The target is a pyridoxamine 5'-phosphate oxidase N-terminal domain-containing protein from Actinomycetes.

Target sequence: MPSQEDLTNPNYLLVTTRKRDGSTVPTPVWVVREGADLVIWTVRDSGKVKRIRNDPRVTVAPCDARGNPTGPASPATARLLDDAESDRGRKRIQRKYGAMGWLVVQGSRLRRGTTGTICVAITPDAPEEHS

Starting minibinder: SEEERNEKFKKEMLKLLEETGTDDAKKMLKLYEKMSAKEVDEFFDAFEVIMIYDFEPKSKKELEKEMDKSEKIIKKVMKKVKKL

Backbone model:
Amino acid sequence: MPSQEDLTNPNYLLVTTRKRDGSTVPTPVWVVREGADLVIWTVRDSGKVKRIRNDPRVTVAPCDARGNPTGPASPATARLLDDAESDRGRKRIQRKYGAMGWLVVQGSRLRRGTTGTICVAITPDAPEEHS
Amino acid sequence: SEEERNEKFKKEMLKLLEETGTDDAKKMLKLYEKMSAKEVDEFFDAFEVIMIYDFEPKSKKELEKEMDKSEKIIKKVMKKVKKL
Repeated sequence: MPSQEDLTNPNYLLVTTRKRDGSTVPTPVWVVREGADLVIWTVRDSGKVKRIRNDPRVTVAPCDARGNPTGPASPATARLLDDAESDRGRKRIQRKYGAMGWLVVQGSRLRRGTTGTICVAITPDAPEEHS
Repeated sequence: SEEERNEKFKKEMLKLLEETGTDDAKKMLKLYEKMSAKEVDEFFDAFEVIMIYDFEPKSKKELEKEMDKSEKIIKKVMKKVKKL
């Protein structure tokens, strides 16, 4: 059972991407930390990747598997990772989620090829400061 | 055929589990040997929905329905893993 102590390393992140018409699409996904970034793993040809390519501004919050937030939402900037960065991201997913993470990453490789998925780095926006 | 693809996928996953050799991989190997190729495929479909969001819901209700379905499949398999 996840606890409040997992908020700095949540298992699910609700990533809310933006459509061209200004509406938003929330998606709950597994997540790992990489330094100051949060990293997610997803299908390269997905709607969320297309939306991020068009507009990298997102909102993130820790959430349950149903996408119900379990902590505050924060603005963030998403960056689509290249192949080498994505390979490292998949390895971090494998290590964080144990045997299940490993199985899903390997199964995805068998079904989709290595380039059928991509990782996305998400950097929380700095708090607004007077400069 | 779909049945042939599922059998091939299961065989490749079993090979990878054997080669990995970790305690977790050994548990999953025991589980996969008991699962049909179709069950293995459904398990991975459920994980891809939950973990990498391989679907496009048009509403929160559709999202919740797909997540509920996928979570039930995963929970059933995870209960079996814990018993190994």

Every structure and binding outcome here is a computer prediction rather than a laboratory measurement.

## Trial 1: E56K

The binder's E56 sits in a loop, where it forms a salt bridge with target R51 and a hydrogen bond to the backbone of target G47. Gain, loss or no change from E56K?

Prediction: Loss. The lysine finds no lasting partner, and binder M28, F44 and I50 each lose some packing. A positive charge probably sits poorly beside the target's K48 and R51. The starting design remains the incumbent, the best so far.

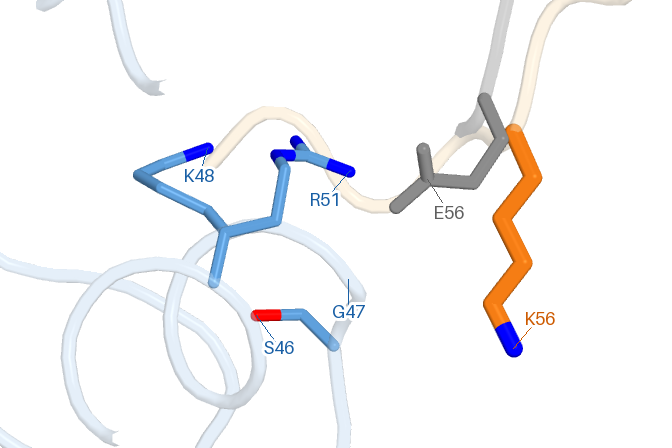
E56K near target G47, K48 and R51, with the old side chain in gray, the new one in orange and target residues in blue. In every panel, a dashed line is a polar contact in that particular model; the description keeps to bonds found in a majority of the models.

## Trial 2: D41L+E56R

Binder D41, in helix 3, pairs with target R111, much as binder E56 pairs with target R51. Is the D41L+E56R variant predicted to be a stronger or weaker binder than the incumbent?

Prediction: Weaker. The leucine only grazes R111, and the arginine brings a like charge close to R51. Giving up both salt bridges is a plausible cause, though the cost cannot be divided between the mutations.

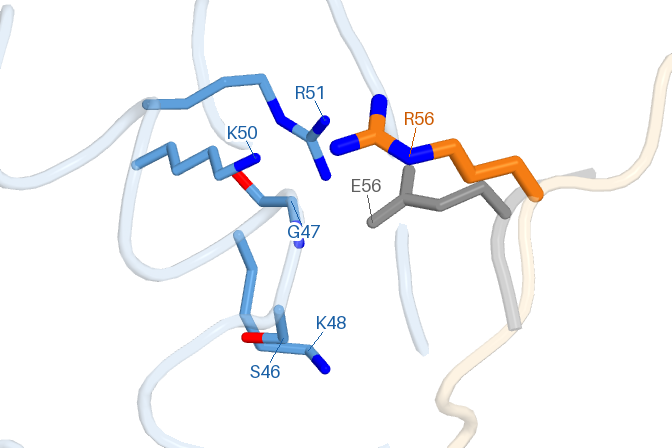
E56R alongside target G47, K48, K50 and R51.

## Trial 3: D54G

In the binder's loop, D54 rests against target V43 and forms a salt bridge with target R112. What's the binding outcome of D54G?

Prediction: No meaningful shift. Glycine keeps neither contact, and binder I52 loses some packing, while binder I50 trades packing against target Y12 for a backbone hydrogen bond. This salt bridge appears dispensable, but a tie leaves the incumbent in place.

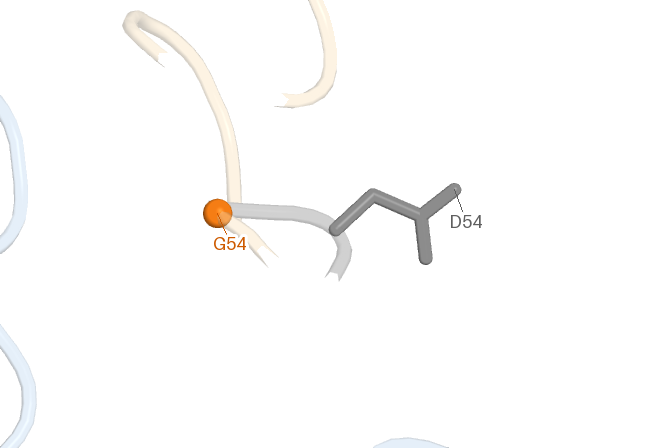
D54G, with the old binder laid onto the new pose and no target residue near enough to draw.

## Trial 4: M67V

M67, in the binder's helix 4, only brushes target P28, A65 and R66. Gain, loss or no change from M67V?

Prediction: No change. Valine settles against A65 and R66, but the closer fit apparently adds too little to matter. The mutation is not kept from this trial.

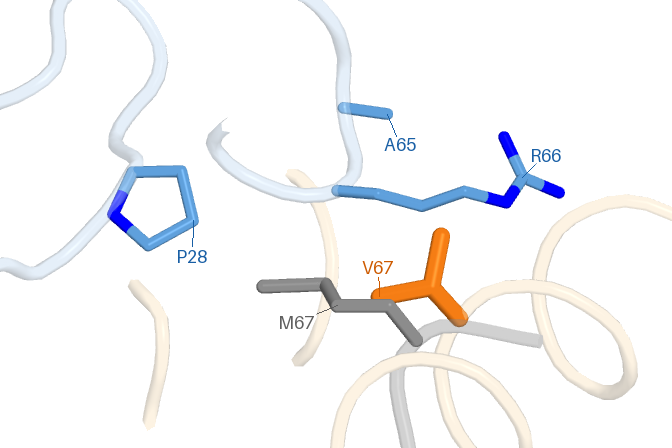
M67V beside target P28, A65 and R66.

## Trial 5: E48K

From helix 3, binder E48 forms salt bridges with both R111 and R112 of the target. Should we expect E48K to bind more strongly or more weakly than the incumbent?

Prediction: More weakly. Both bridges disappear, the lysine hardly reaches R112, and packing shifts elsewhere. The neighboring arginines make a positive patch that likely calls for an acid at this position.

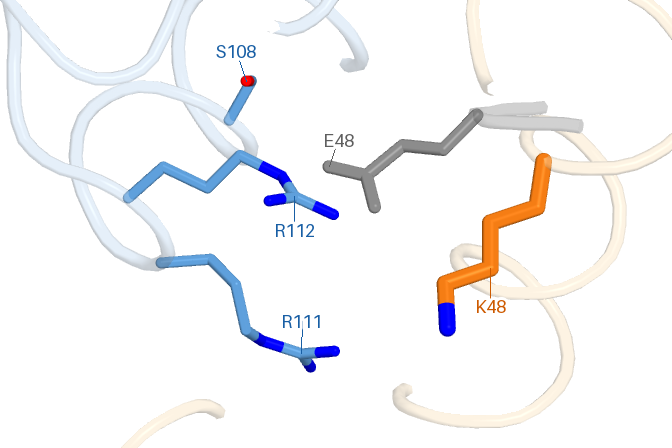
E48K facing target S108, R111 and R112.

## Trial 6: F47V+Y53F

Binder F47, in helix 3, lies against target W30, M100 and V104. The binder's loop residue Y53 covers target T27, P28, V29 and K48, with a backbone hydrogen bond to K48. What does F47V+Y53F do to binding?

Prediction: No meaningful shift. The valine retains only V104, and the new phenylalanine has no consistent contact. The contacts do not explain why these losses cost so little. The incumbent stays.

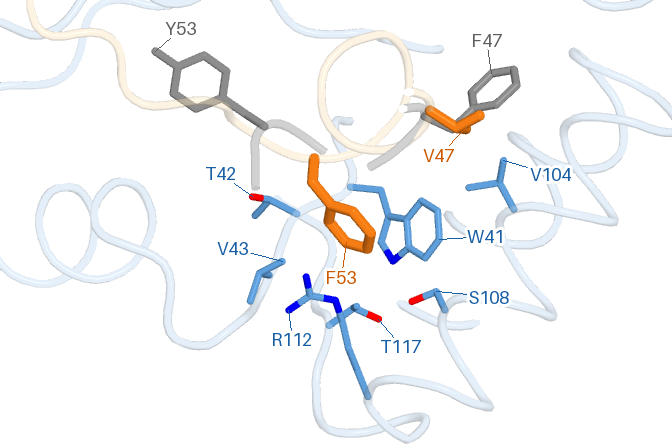
F47V+Y53F with target W41, T42, V43, V104 and S108.

## Trial 7: Y32F

Y32, in the binder's helix 2, leans on L103 in a target helix. Gain, loss or no change from Y32F?

Prediction: Gain. Phenylalanine touches the same leucine, so no new contact accounts for the result. One possibility is that a ring without a polar hydroxyl better suits these hydrophobic surroundings. Y32F is carried forward in the new incumbent.

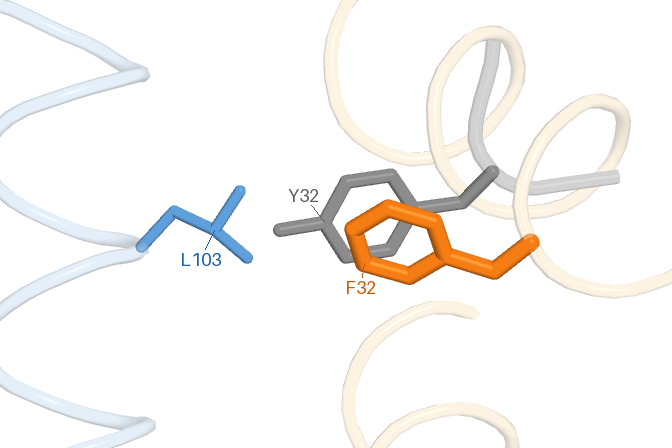
Y32F next to target L103.

## Trial 8: F47V+K75E

In this incumbent, binder F47 touches target M100 and V104, while binder K75, in helix 4, has no regular partner on the target. Is F47V+K75E a stronger or weaker predicted binder?

Prediction: Neither, about on par. Valine keeps both contacts, the glutamate stays off the target, and binder F43 picks up target L103. A smaller hydrophobic residue seems adequate at position 47. Neither mutation is kept.

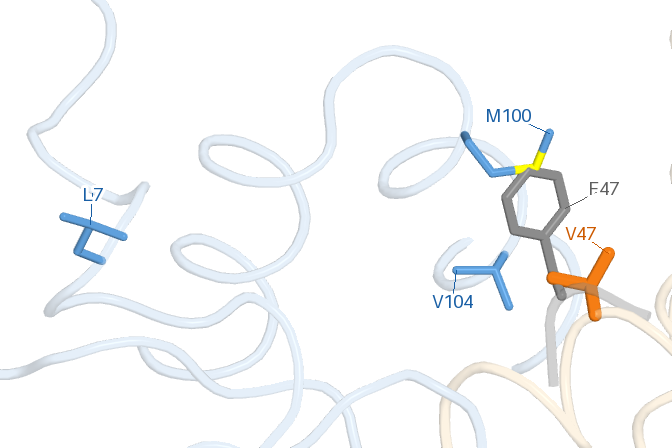
F47V with target L7, M100 and V104.

## Trial 9: E71Y+I74L

Both positions lie in the binder's helix 4. E71 forms a salt bridge with target R66, and I74 makes no sustained contact. What's the binding outcome of E71Y+I74L?

Prediction: No meaningful shift. The tyrosine lies against target Y12 and A65 and hydrogen bonds to Y12, while binder E64 takes up a salt bridge with R66. The new interactions may simply offset the lost one, and the incumbent holds.

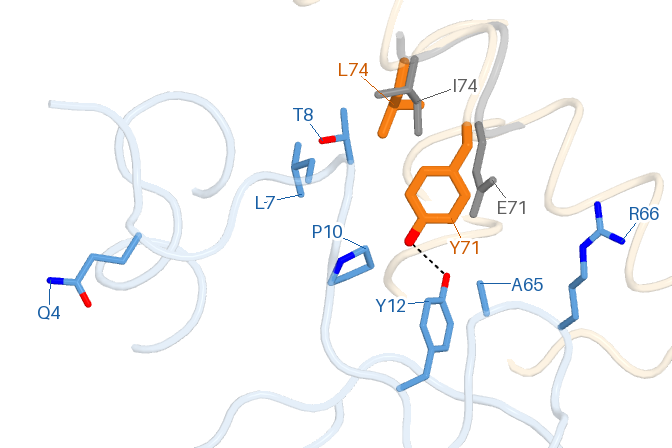
E71Y+I74L near target Y12, A65 and R66.

## Trial 10: L16K+E56Q

Binder L16, in helix 1, sits against target W102 and Q106. Binder E56 now only skims target G47, K48 and R51. Gain, loss or no change from L16K+E56Q?

Prediction: Loss. The lysine keeps leucine's partners and adds target L110, but the glutamine has no lasting contact, and binder K60 loses its hydrogen bond to target N68. The cost could come from putting a charge on a largely hydrophobic surface, from removing an acid near R51, or from both.

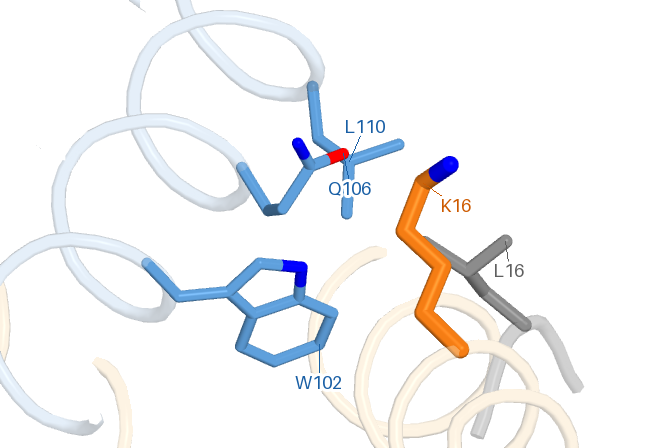
L16K against target W102, Q106 and L110.

## Trial 11: D68Q+M78S

Along the binder's helix 4, D68 forms a salt bridge with target R66, and M78 meets target M100. Is D68Q+M78S expected to be a stronger or weaker binder than the incumbent?

Prediction: Weaker. Glutamine still touches R66 but cannot pair with its charge, and serine falls short of M100. Either loss could matter, and a new bridge from binder E64 to R66 apparently fails to compensate.

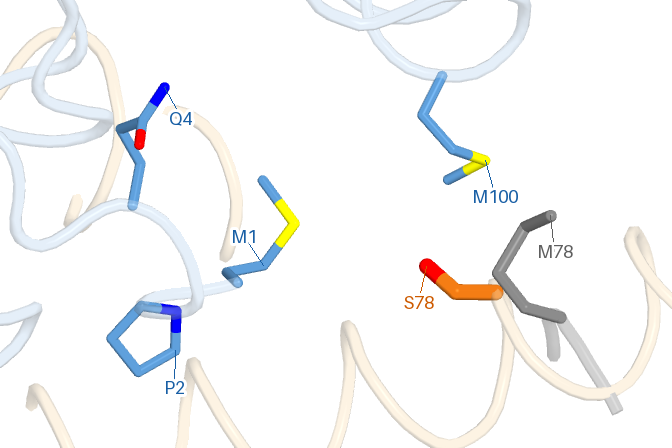
M78S with target M1, P2, Q4 and M100.

## Trial 12: Y53K

Binder Y53 still spreads across target T27, P28, V29 and K48, with its backbone hydrogen bond to K48. How does binding respond to Y53K?

Prediction: No meaningful shift. Lysine makes only glancing contact with T27 and K48. As in trial 6, the tyrosine seems to contribute little in this arrangement despite its many neighbors. The incumbent is unchanged.

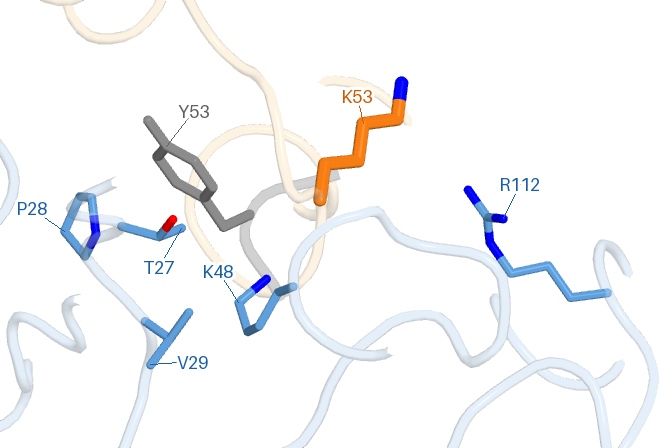
Y53K near target T27, P28, V29 and K48.

## Trial 13: L16Y+F47Q

Binder L16 contacts target W102 and Q106, and binder F47 contacts M100 and V104 on the same target helix. Gain, loss or no change from L16Y+F47Q?

Prediction: Loss. Both replacements keep those partners, although binder K60 and E64 lose contacts. Since valine is tolerated at position 47, glutamine's polarity may be the trouble beside two hydrophobic side chains. The bulkier tyrosine could also be responsible.

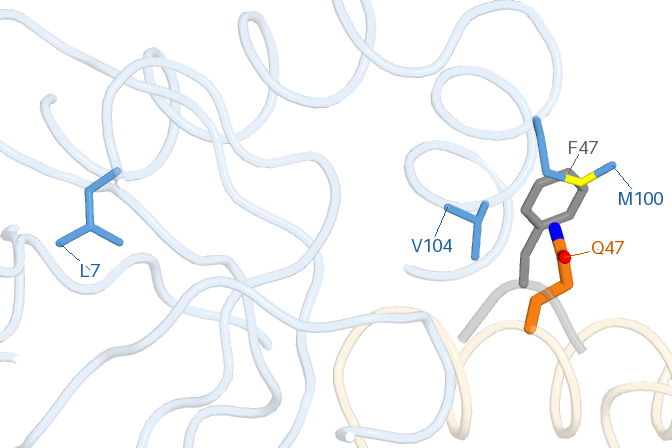
F47Q beside target L7, M100 and V104.

## Trial 14: M13H+L17P

In the binder's helix 1, M13 nestles against target L103 and L110, and L17 against target W102. Is M13H+L17P predicted to bind more strongly or more weakly than the incumbent?

Prediction: Far more weakly. Neither new residue holds a contact, the binder shifts on the target, and interactions vanish as far away as its loop. Proline lacks the backbone NH that a helix relies on, and histidine is more polar than methionine, so either or both may unsettle this face.

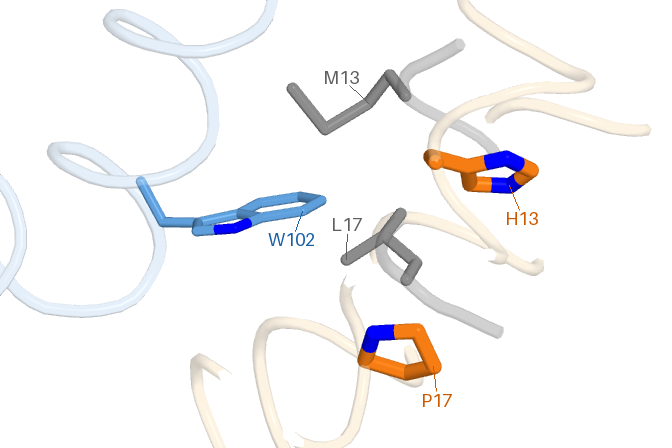
M13H+L17P near target W102, with the old binder laid onto the new pose.

## Trial 15: E12D+L17S

Also in helix 1, binder E12 touches target L110, while binder L17 touches target W102. What's the binding outcome of E12D+L17S?

Prediction: No meaningful shift. Aspartate keeps L110 and serine lets go of W102. Nearby packing rearranges, with binder A25 reaching W102. The incumbent stays, and the tie suggests that trial 14's drop involves more than losing the leucine's contact.

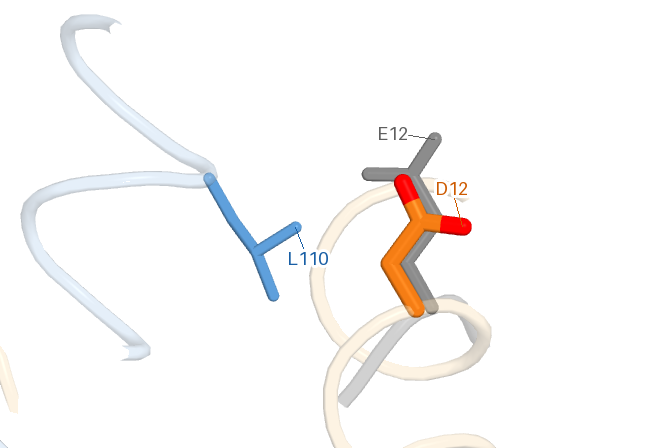
E12D next to target L110.

## Trial 16: D24F+M67V

Binder D24, in helix 2, rests on target A99, and binder M67 now lies against target Y12 and A65. Gain, loss or no change from D24F+M67V?

Prediction: Gain. Phenylalanine spans target A99, M100 and L103, while valine meets target A65 and R66. M67V alone is neutral in the starting design, so the likelier source is the swap of an acid for a ring that covers hydrophobic surface. Both mutations join the incumbent.

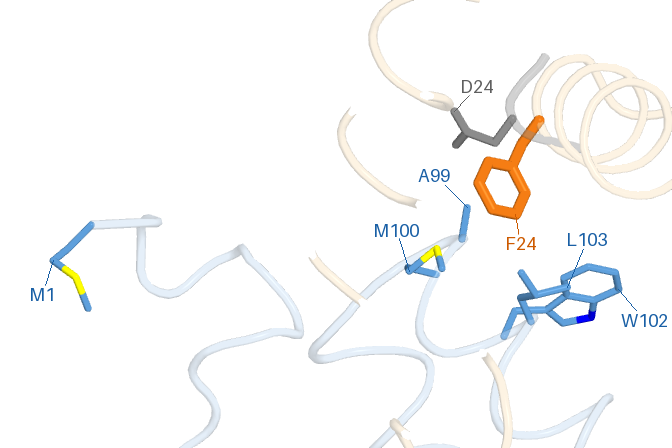
D24F with target A99, M100, W102 and L103.

## Trial 17: F24L+Y53A

Binder F24 covers target A99, M100 and L103, and binder Y53 remains on target T27, P28, V29 and K48. Is F24L+Y53A a stronger or weaker predicted binder than the incumbent?

Prediction: Neither, about level with it. Leucine keeps A99 and M100, while alanine keeps T27 and the backbone hydrogen bond to K48. Position 24 may need hydrophobic character more than a ring. The pair is not adopted.

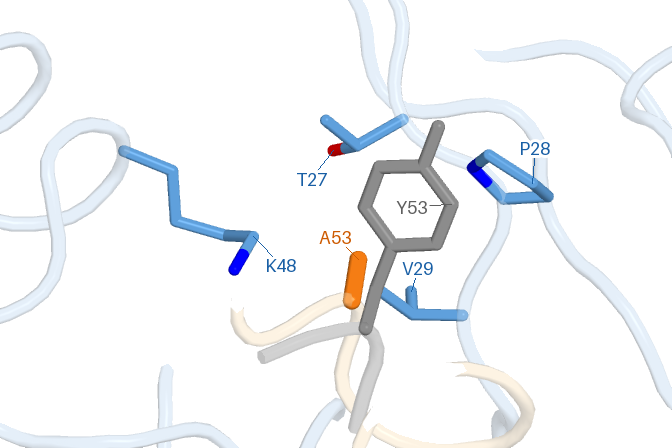
Y53A alongside target T27, P28, V29 and K48.

## Trial 18: I52G+D54G

In the binder's loop, I52 lies against target W41, T42 and V43, with backbone hydrogen bonds to target T42 and K48. Binder D54 touches V43 and pairs with target R112. What's the binding outcome of I52G+D54G?

Prediction: An improvement. G52 keeps only the bond to K48, and G54 scarcely reaches the target. Binder Y53, however, leaves target T27 and P28 for W41 and T42, gaining a backbone hydrogen bond to T42. The glycines plausibly give it the room and flexibility to move. D54G alone is neutral in trial 3, so the gain may come from I52G or from the combination. Both are carried forward.

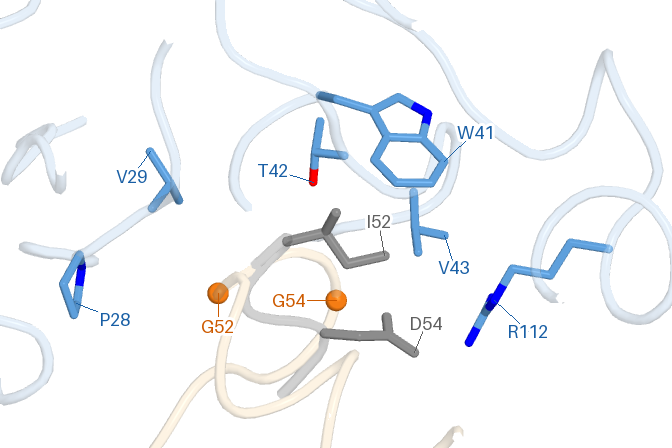
I52G+D54G near target W41, T42, V43 and R112.

## Trial 19: M28I+M78W

Binder M28, in helix 2, touches target L103, and binder M78 touches target M100. Gain, loss or no change from M28I+M78W?

Prediction: No change. Each replacement keeps its partner, though binder M13 and L16 lose some packing. Both sites seem to accept other hydrophobic shapes, and the incumbent stands.

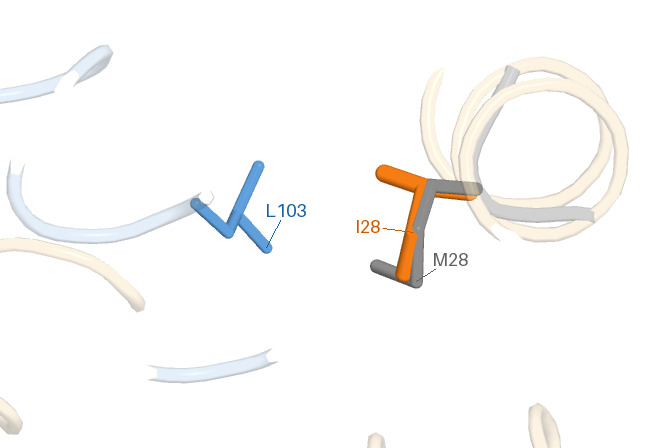
M28I beside target L103.

## What the target wants

The best design carries D24F+Y32F+I52G+D54G+M67V. It is predicted to bind far better than the start, with a confidently modelled interface.

Final sequence: SEEERNEKFKKEMLKLLEETGTDFAKKMLKLFEKMSAKEVDEFFDAFEVIMGYGFEPKSKKELEKEVDKSEKIIKKVMKKVKKL

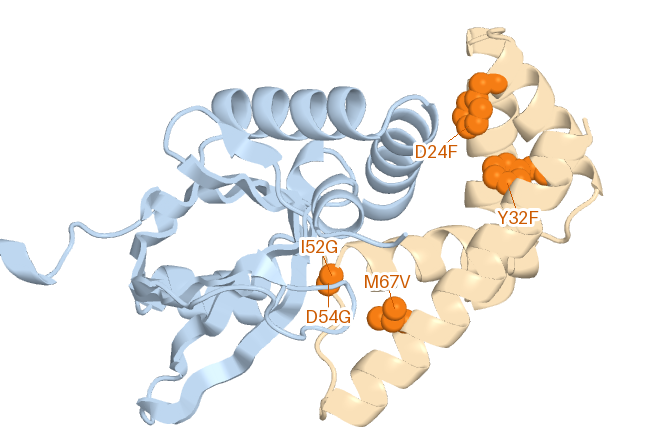
The final complex, with the target in pale blue, the binder in pale orange and side chains that differ from the start as orange spheres.

The predictions favor hydrophobic cover for the target's helical surface from A99 to L110. Binder F9, M13, L16, F24, M28, F32, F44, F47 and M78 supply much of it. Phenylalanine is preferred to tyrosine at position 32, while positions 24, 28, 47 and 78 accept other nonpolar shapes. Variants that include more polar residues at 16, 47 or 78 fare worse, although each carries a second mutation.

They also favor acids facing the target's arginines: binder D41, D45 and E48 at R111 and R112, binder E56 at R51, and binder D68 at R66. The evidence is cleanest for E48 and E56, whereas the salt bridges from binder positions 54 and 71 appear expendable.

At the target's strands, binder M51 makes a backbone hydrogen bond with target W30, though no trial tests that position. In the loop that follows, the predictions favor glycines at 52 and 54 together, with Y53 lying against target W41, T42, V43 and T117 and hydrogen bonding to target S108. The tolerance for replacing Y53 is seen only before it moves there.

The changes to avoid, by these predictions, are positive charges at binder positions 48 and 56 and, above all, disrupting the contact face of helix 1 as M13H+L17P appears to do.